Side-Chain Swaps in a Nanobody Against a DUF1971 Protein

The target is a DUF1971 domain-containing protein from Sneathiella, or possibly one domain of it.

Target sequence: MADPFQNLTKYSETPVFTEKSVPKSLQAAHSTKPGVWGKLCVLTGGLEFVLEAPVPVATFIQSGNHAVIEPTVRHHVQVTQPVTFKVEFYRG

Starting nanobody, numbered sequentially along the chain: EVQLQASGGGLVQAGGSLRLSCAASRSIRSFIAMGWYRQAPGKQRELVASILSGGFEIYPDSVKGRFAISRDNAENTVYLQMNSLKPEDTAVYYCNTEDRNGDDFWGQGTQVTVSS

Modelled complex:
């Protein structure tokens, strides 16, 4: 799979969140605007990244890894253990 | 302590528009997330829109394409533009902010009523 961010431009990012500071909105099902990609980068610990799809699919993302947030795809995060992470935003 | 004053609610016919405002008692640059939630009688409070530090906007499917969140840092105010309103949008709308420590703050709420 080609790197989906290779031909995109980062234009923004969130501050670093922790298990204590993760916004409620990220933990509810939501999606990005058309054309907006997200790169959810786990810096320490880990979290569950949940794609809502017709059947929810959860993937645990550990430090040093990231989740890809495709435009308009519904998702949320579940935070049940210590973690630090941020989201970087990209567009073409 | 943070005080949030929500305003702009009212009665509107289906298909109409309203703009909600939430004035904060301190700089909104200090928050990591700002947003709007709503609660209809007998229902759970639900997310309507959120804007994260850095400008990322979050919407559930039920309002996506109809509602837009924005902010004015100079006025310490967060806005919700609501277009193409439907009767099911009838609720009390609350603004919320969250800080780096995980503390969150809530306004009093403003009633939005959409008649068919």
């Amino acid at each position: 799979m080609a790197d989906p961010f290779q031909n995109l431009t980062k234009y923004s990012e969130t501050p670093v969140f922790t298990e204590k500071s993760v916004p409620k909105s990220l933990q509810a099902a939501h999606s990005t605007k058309p054309g907006v990609w997200g790169k959810l980068c786990v810096l320490t610990g880990g979290l569950e990244f949940v794609l809502e799809a017709p059947v929810p699919v959860a993937t645990f993302i550990q430090s040093g890894n990231h989740a890809v947030i495709e435009p308009t795809v519904r998702h949320h995060v579940q935070v049940t253990q210590p973690v630090t992470f941020k989201v970087e935003f990209y567009r073409g | 302590e943070v005080q949030l004053q929500a305003s702009g609610g009212g009665l509107v016919q289906a298909g109409g528009s309203l703009r909600l405002s939430c004035a904060a008692s301190r700089s909104i640059r200090s928050f990591i997330a700002m947003g709007w939630y709503r609660q209809a009688p007998g229902k759970q409070r639900e997310l309507v829109a959120s804007i994260l530090s850095g400008g990322f906007e979050i919407y559930p499917d039920s309002v996506k394409g109809r509602f837009a969140i924005s902010r004015d840092n100079a006025e310490n105010t967060v806005y919700l533009q609501m277009n193409s309103l439907k009767p099911e949008d009838t609720a009390v709308y609350y603004c919320n902010t969250e800080d780096r420590n995980g503390d969150d703050f809530w306004g009093q709420g403003t009633q939005v009523t959409v008649s068919s």

Every structure and outcome here is a computed prediction, with no laboratory measurement behind it.

The first round swaps the nanobody's Ile32 to Asp in CDR1 and Ser53 to Gly in CDR2. Ile32 lies against the target's Pro15, Phe17, Ser21 and Pro23, and Ser53 against Pro15. The pair is predicted to improve binding and becomes the running best. Asp32 keeps only Pro15 and Phe17, while Gly53 grazes the target from Glu13 to Pro15. Less bulk may let the loops settle around Pro15, though neither swap can be credited alone.

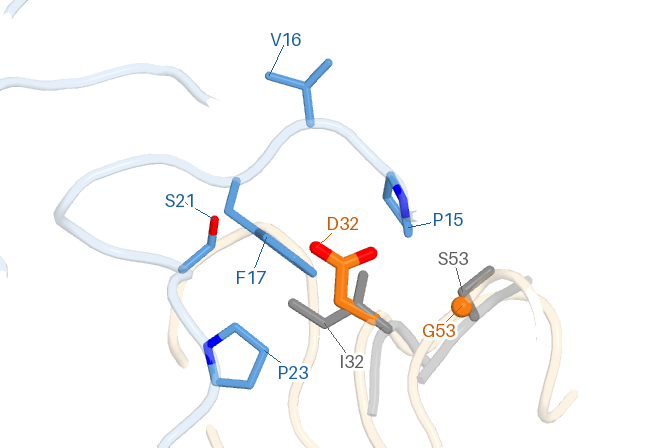
Ile32 to Asp and Ser53 to Gly near the target's Pro15, Phe17, Ser21 and Pro23, with old side chains gray, new ones orange and target residues blue. In every panel, a dashed line is a polar contact in that particular model; the text follows the consensus of the predictions, so the two can differ.

Round two changes Asp32 to Ile, Phe56 to Met in CDR2, and Glu98 to Gln in CDR3. Asp32 touches the target's Pro15 and Phe17, and Phe56 its Thr32 and Phe89. Glu98 rests on Pro23 and holds Lys24 by a salt bridge and a hydrogen bond to its backbone. Predicted affinity is much lower, and the swaps are dropped. Ile32 trades Pro15 for Ser21, Met56 keeps only Phe89, and Gln98 bonds instead to the backbone of Ser21 and Val22. The nanobody's Asn96 also loses its hydrogen bond to Lys24, so a weakened hold on that lysine is a plausible cause.

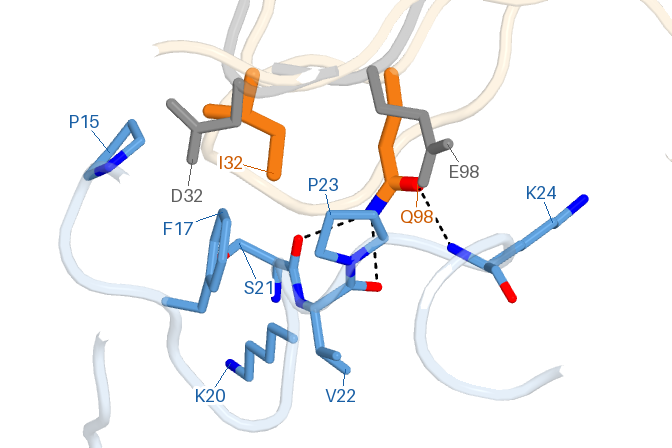
Glu98 to Gln and Asp32 to Ile, with the target's Pro15, Phe17 and Lys20 through Lys24.

Next come two CDR2 swaps, Leu52 to Met and Phe56 to Trp. Leu52 meets the target's Thr14, Pro23 and Leu26, and Phe56 its Thr32 and Phe89. The combination is predicted to be strongly deleterious and is discarded. Met52 exchanges Thr14 for Phe17, and Trp56 spreads onto Thr14, Leu26, His30 and Val87 as well as the old partners. Wider contact need not mean better fit, and the indole may crowd the space that residue 52 uses.

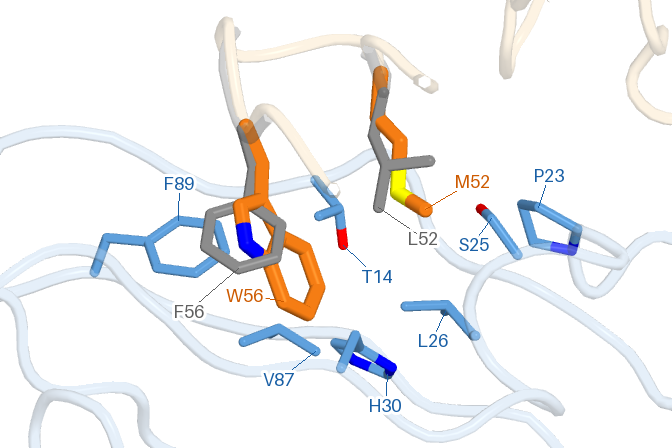
Phe56 to Trp and Leu52 to Met among the target's Thr14, Pro23, Leu26, His30, Val87 and Phe89.

Round four swaps Gly54 to His in CDR2, where the glycine makes a backbone hydrogen bond to the target's Ser12. This is expected to hurt, so glycine stays. His54 lies on Thr14 and Phe89 without that bond, while the nanobody's Asp32 loses Pro15 and its Leu52 loses Thr14 and Leu26. A side chain here probably displaces the loop from the target's strand.

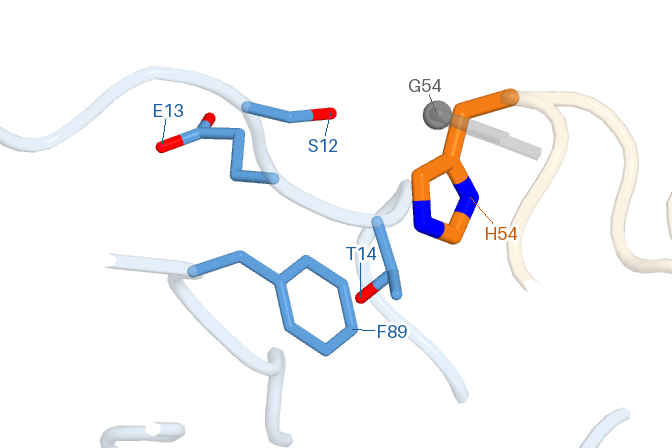
Gly54 to His beside the target's Ser12, Glu13, Thr14 and Phe89.

Round five combines Asp32 to Trp, Ile58 to Ser in CDR2, and Arg100 to Leu in CDR3. Asp32 sits on the target's Pro15 and Phe17, Ile58 covers Ser25, Leu26 and His30, and Arg100 only brushes Ser21. The set is predicted to be very harmful and is not kept. The nanobody can no longer be placed reliably. Excess bulk at 32 or lost nonpolar surface at 58 could be responsible.

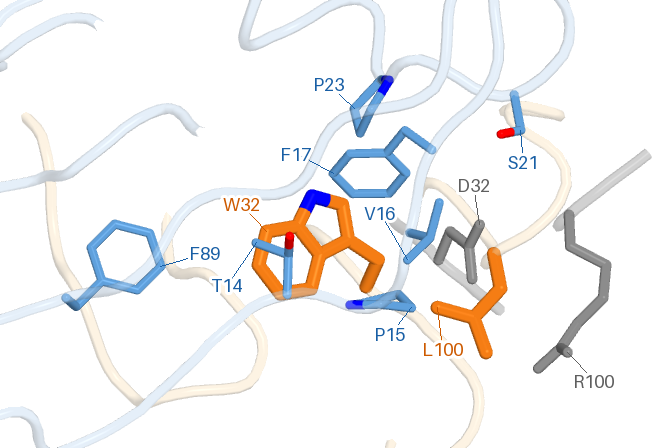
Asp32 to Trp and Arg100 to Leu, with the target's Pro15, Phe17, Ser21 and Pro23.

The following round swaps Ala33 to Gly in CDR1 and Gly54 to Asn. Ala33 touches the target's Pro23, and Gly54 bonds to Ser12. Together they are predicted to impair binding severely, and both are abandoned. No dependable binding geometry emerges. Removing a methyl group from against the proline may matter, as may adding a side chain at 54.

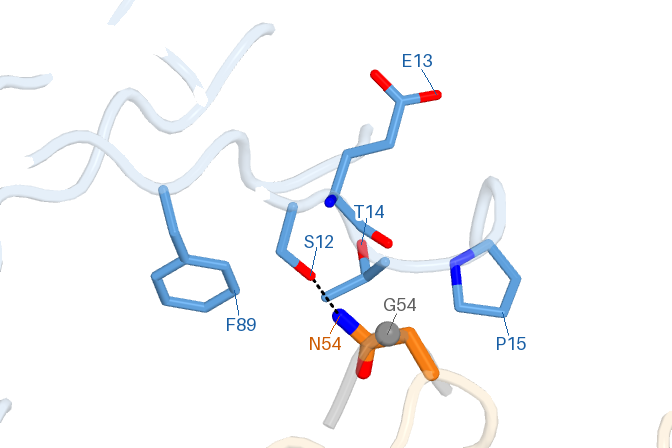
Gly54 to Asn near the target's Ser12 through Pro15 and Phe89.

Round seven swaps Glu57 to Asp in CDR2 and Asp104 to Glu in CDR3. These acids form salt bridges with the target's Lys33 and Lys24, respectively. Predicted affinity is lower, and the running best stands. Both bridges survive, and the nanobody's Tyr59 gains a backbone hydrogen bond with Ser31. However, its Tyr37 and Asn96 let go of Lys24, and Ile58 leaves Leu26. Side-chain length seems to matter even when charge is preserved, perhaps because it sets where a lysine lies.

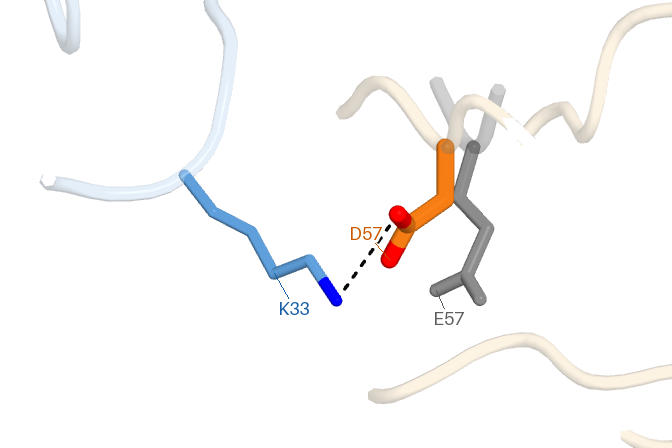
Glu57 to Asp beside the target's Lys33.

Round eight brings together Asp32 to Leu, Gly54 to Asn, and Gly102 to Val in CDR3. Asp32 contacts the target's Pro15 and Phe17, Gly54 bonds to Ser12, and Gly102 skims Lys20 and Ser21. The trio is expected to hurt greatly and is set aside. The modelled placement is too uncertain to show contacts. Asn54 recurs from round six, which makes it a suspect without isolating it.

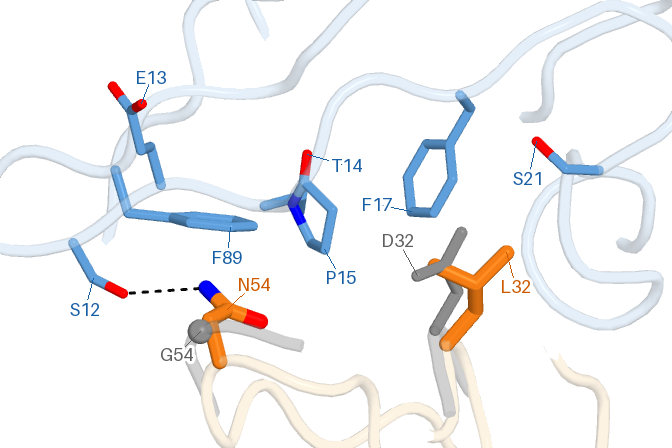
Asp32 to Leu and Gly54 to Asn, with the target's Ser12, Pro15, Phe17 and Phe89.

Round nine swaps Ile58 to Leu, at the position covering the target's Ser25, Leu26 and His30. The swap is predicted to be beneficial and joins the running best. Leu58 has the same partners, and neighboring Tyr59 gains a backbone-to-backbone hydrogen bond with the target's Ser31. Leucine branches farther from the main chain than isoleucine, which may let the two backbones approach while the nonpolar contact holds.

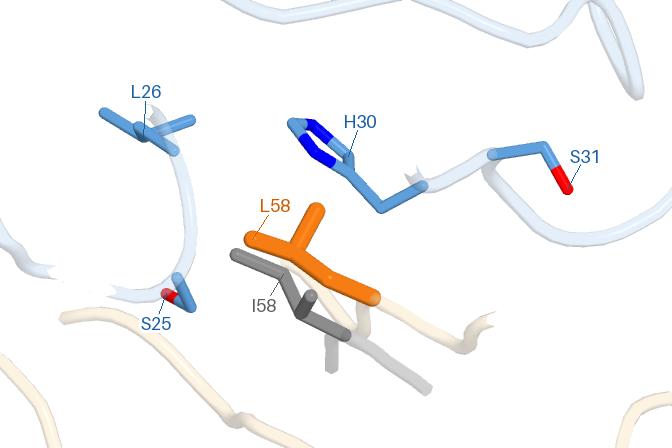
Ile58 to Leu against the target's Ser25, Leu26, His30 and Ser31.

Round ten changes Gly53 to Ser and Gly102 to Met. Gly53 lightly touches the target's Glu13 through Pro15 and Phe89, and Gly102 its Lys20 and Ser21. Predicted affinity is far lower, so both glycines remain. Ser53 presses on Pro15, Met102 reaches Lys20, and the nanobody's Asp32 loses Pro15. The serine may push the proline away from CDR1, although the methionine could also contribute.

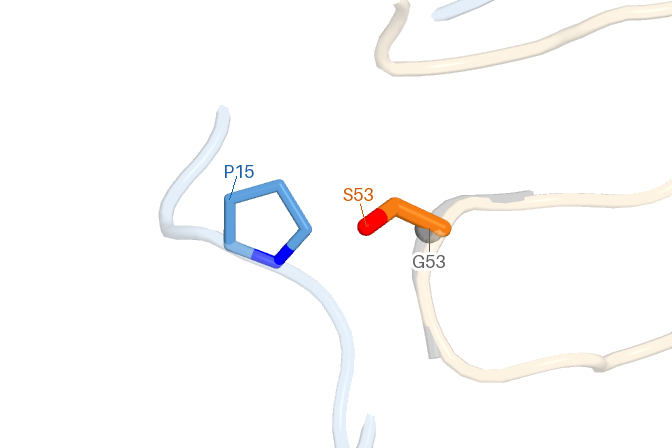
Gly53 to Ser next to the target's Pro15.

In round eleven the swaps are Gly54 to Phe and Asp104 to Gly, at residues that bond to the target's Ser12 and pair with its Lys24, respectively. They are predicted to be highly deleterious and are rejected. Phe54 scarcely reaches Ser12 and Glu13, and Gly104 makes no lasting contact. The nanobody's Leu52 also loses Thr14, Leu58 loses Leu26, and Asn96 loses Lys24. Two separate polar anchors appear to fail together.

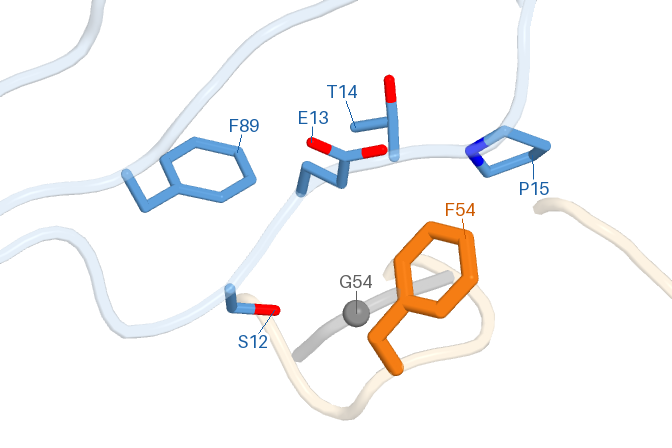
Gly54 to Phe near the target's Ser12 through Pro15 and Phe89.

Round twelve swaps Asp32 to Thr, Met34 to Leu in CDR1, and Phe56 to Leu. Asp32 lies on the target's Pro15 and Phe17, Met34 has no stable partner on the target, and Phe56 now touches its Thr32, Val36 and Phe89. The set is predicted to be helpful, and all three enter the running best. The new threonine keeps Pro15 and Phe17, Leu34 stays off the interface, and Leu56 keeps all but Val36. An uncharged residue may suit the proline and phenyl rings better, but the contacts do not reveal which swap helps.

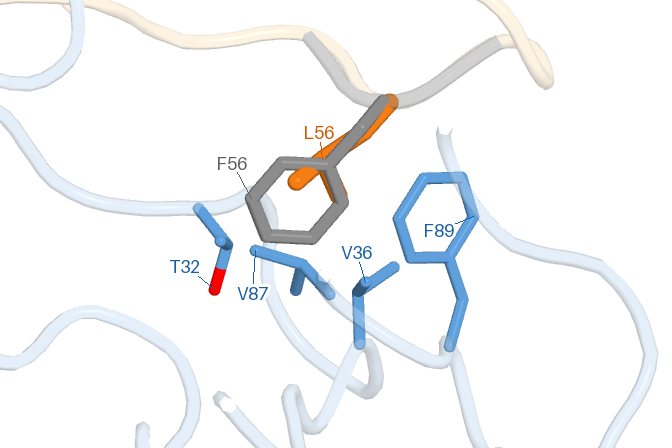
Phe56 to Leu among the target's Thr32, Val36, Val87 and Phe89.

Round thirteen swaps Glu98 to Arg, replacing the acid that rests on the target's Pro23 and grips Lys24. This is predicted to impair binding drastically, and glutamate is retained. No trustworthy pose is found. The likely reason is that a positive charge now faces the lysine, turning attraction into repulsion.

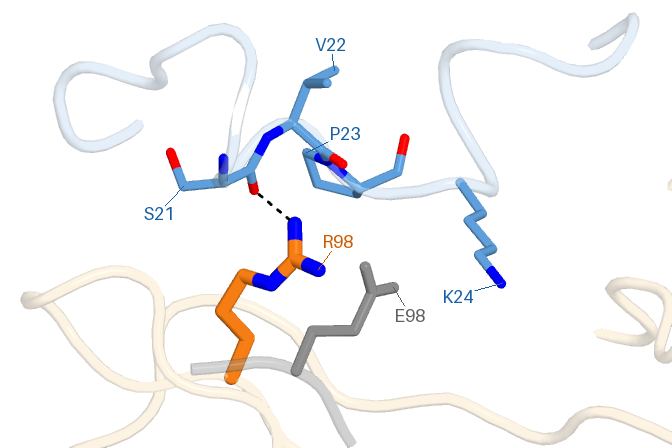
Glu98 to Arg beside the target's Ser21 through Lys24.

Next is Asn96 to Tyr in CDR3, where the asparagine hydrogen-bonds to the target's Lys24. The swap is expected to hurt badly and is not adopted. Tyr96 only grazes Ser25. The nanobody's Lys64 gains a bond to the backbone of Thr72, but its Thr32 loses Pro15, Tyr37 loses Lys24, and Glu98 loses its salt bridge. The large ring probably dislodges the lysine from its surrounding partners.

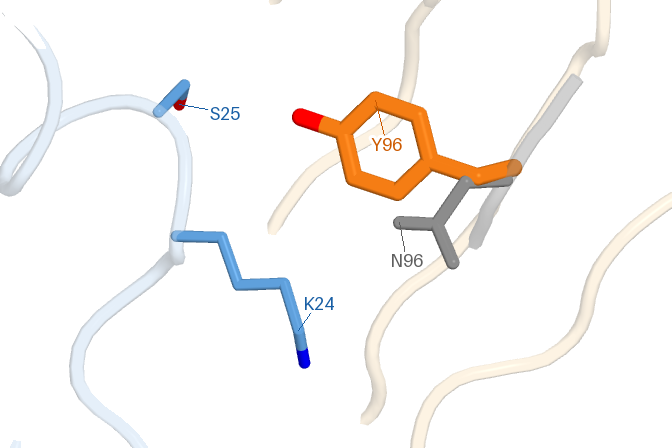
Asn96 to Tyr near the target's Lys24 and Ser25.

Round fifteen swaps Tyr59 to Phe in CDR2. The tyrosine pairs its backbone with that of the target's Ser31 and leans on Lys33. The change is predicted to be neutral, and the running best keeps tyrosine. Phe59 makes both contacts, suggesting that the hydroxyl adds little.

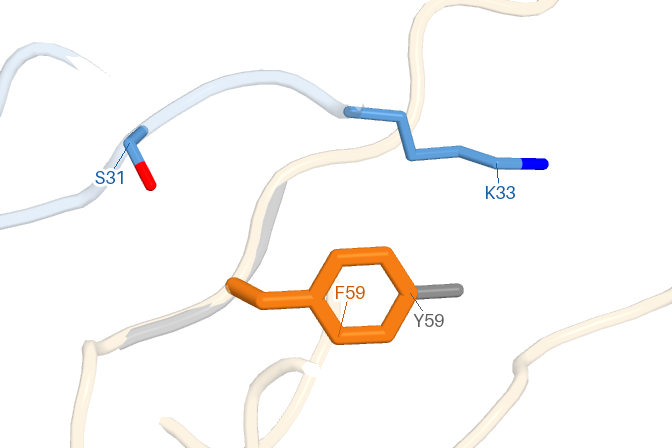
Tyr59 to Phe with the target's Ser31 and Lys33.

Round sixteen combines Gly54 to Asp, Leu56 to Val and Asn96 to Gly. Gly54 bonds to the target's Ser12, Leu56 touches its Thr32 and Phe89, and Asn96 bonds to Lys24. Predicted affinity is much lower, and none is carried forward. Asp54 and Gly96 have no steady partners, and the shorter Val56 reaches only Phe89. The nanobody's Thr32 also loses Pro15, Tyr37 loses Lys24, and Leu58 loses Ser25, suggesting a general loosening.

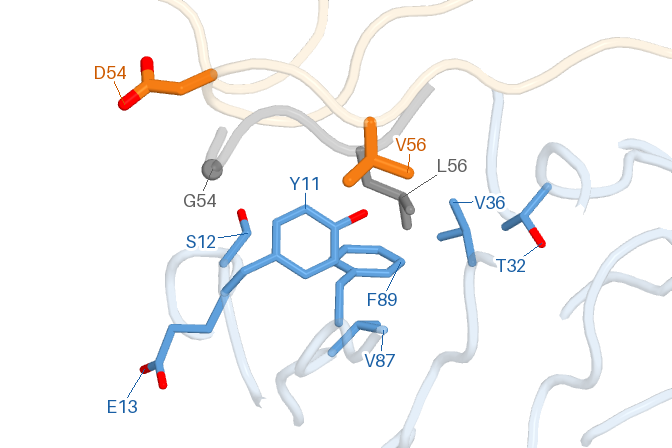
Leu56 to Val and Gly54 to Asp, with the target's Ser12, Thr32, Val36 and Phe89.

Round seventeen swaps the nanobody's Thr32 to Ile, Gly53 to Ser and Leu58 to Ile, restoring three starting residues. The threonine touches the target's Pro15 and Phe17, the glycine skims Glu13 through Pro15 and Phe89, and the leucine covers Ser25, Leu26 and His30. The reversal is predicted to be very harmful and is discarded. Ile32 adds Ser21 and Pro23, Ser53 meets Pro15, and Ile58 keeps the leucine's partners. Yet the nanobody's Leu47 loses Ala28, Leu52 loses Thr14, and Tyr59 loses its bond with Ser31, consistent with CDR2 sitting less closely.

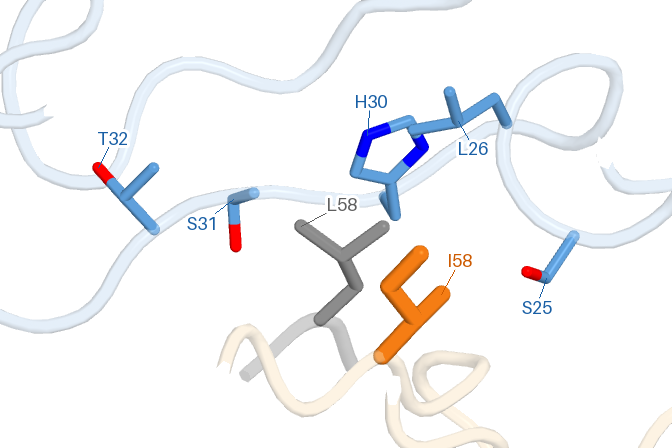
Leu58 to Ile with the target's Ser25, Leu26 and His30 through Thr32.

The best design overall comes from round twelve and carries Ile32 to Thr, Met34 to Leu, Ser53 to Gly, Phe56 to Leu and Ile58 to Leu. Its interface is modelled with confidence, and its predicted affinity is far higher than that of the starting nanobody.

Final sequence: EVQLQASGGGLVQAGGSLRLSCAASRSIRSFTALGWYRQAPGKQRELVASILGGGLELYPDSVKGRFAISRDNAENTVYLQMNSLKPEDTAVYYCNTEDRNGDDFWGQGTQVTVSS

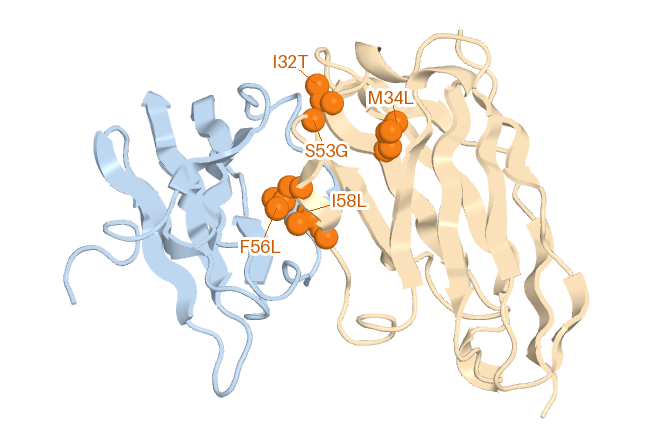
The whole final complex, with the target pale blue, the nanobody pale orange and the side chains that differ from the start as orange spheres.

The predictions favor a binder that surrounds the target's Lys24 with acids at 98 and 104, a compact hydrogen-bonding asparagine at 96, and the framework rings of Tyr37 and Trp106. Positive charge at 98 and a large ring at 96 are strongly disfavored. The best design also retains salt bridges from Glu57 to the target's Lys33 and from Asp61 to its Arg74, and even exchanging one acid for another calls for caution.

Elsewhere the predictions favor close fit over bulk. Leucines at 52, 56 and 58 cover the target's surface around Leu26, His30 and Phe89, with the evidence clearest at 58, and either tyrosine or phenylalanine serves at 59. Glycine is preferred at 54, where the backbone bonds to the target's Ser12, and probably at 53. A modest side chain such as threonine appears to suit position 32, against Pro15 and Phe17. Swaps to avoid are those that add contacts of their own while costing their neighbors backbone hydrogen bonds or the hold on Lys24.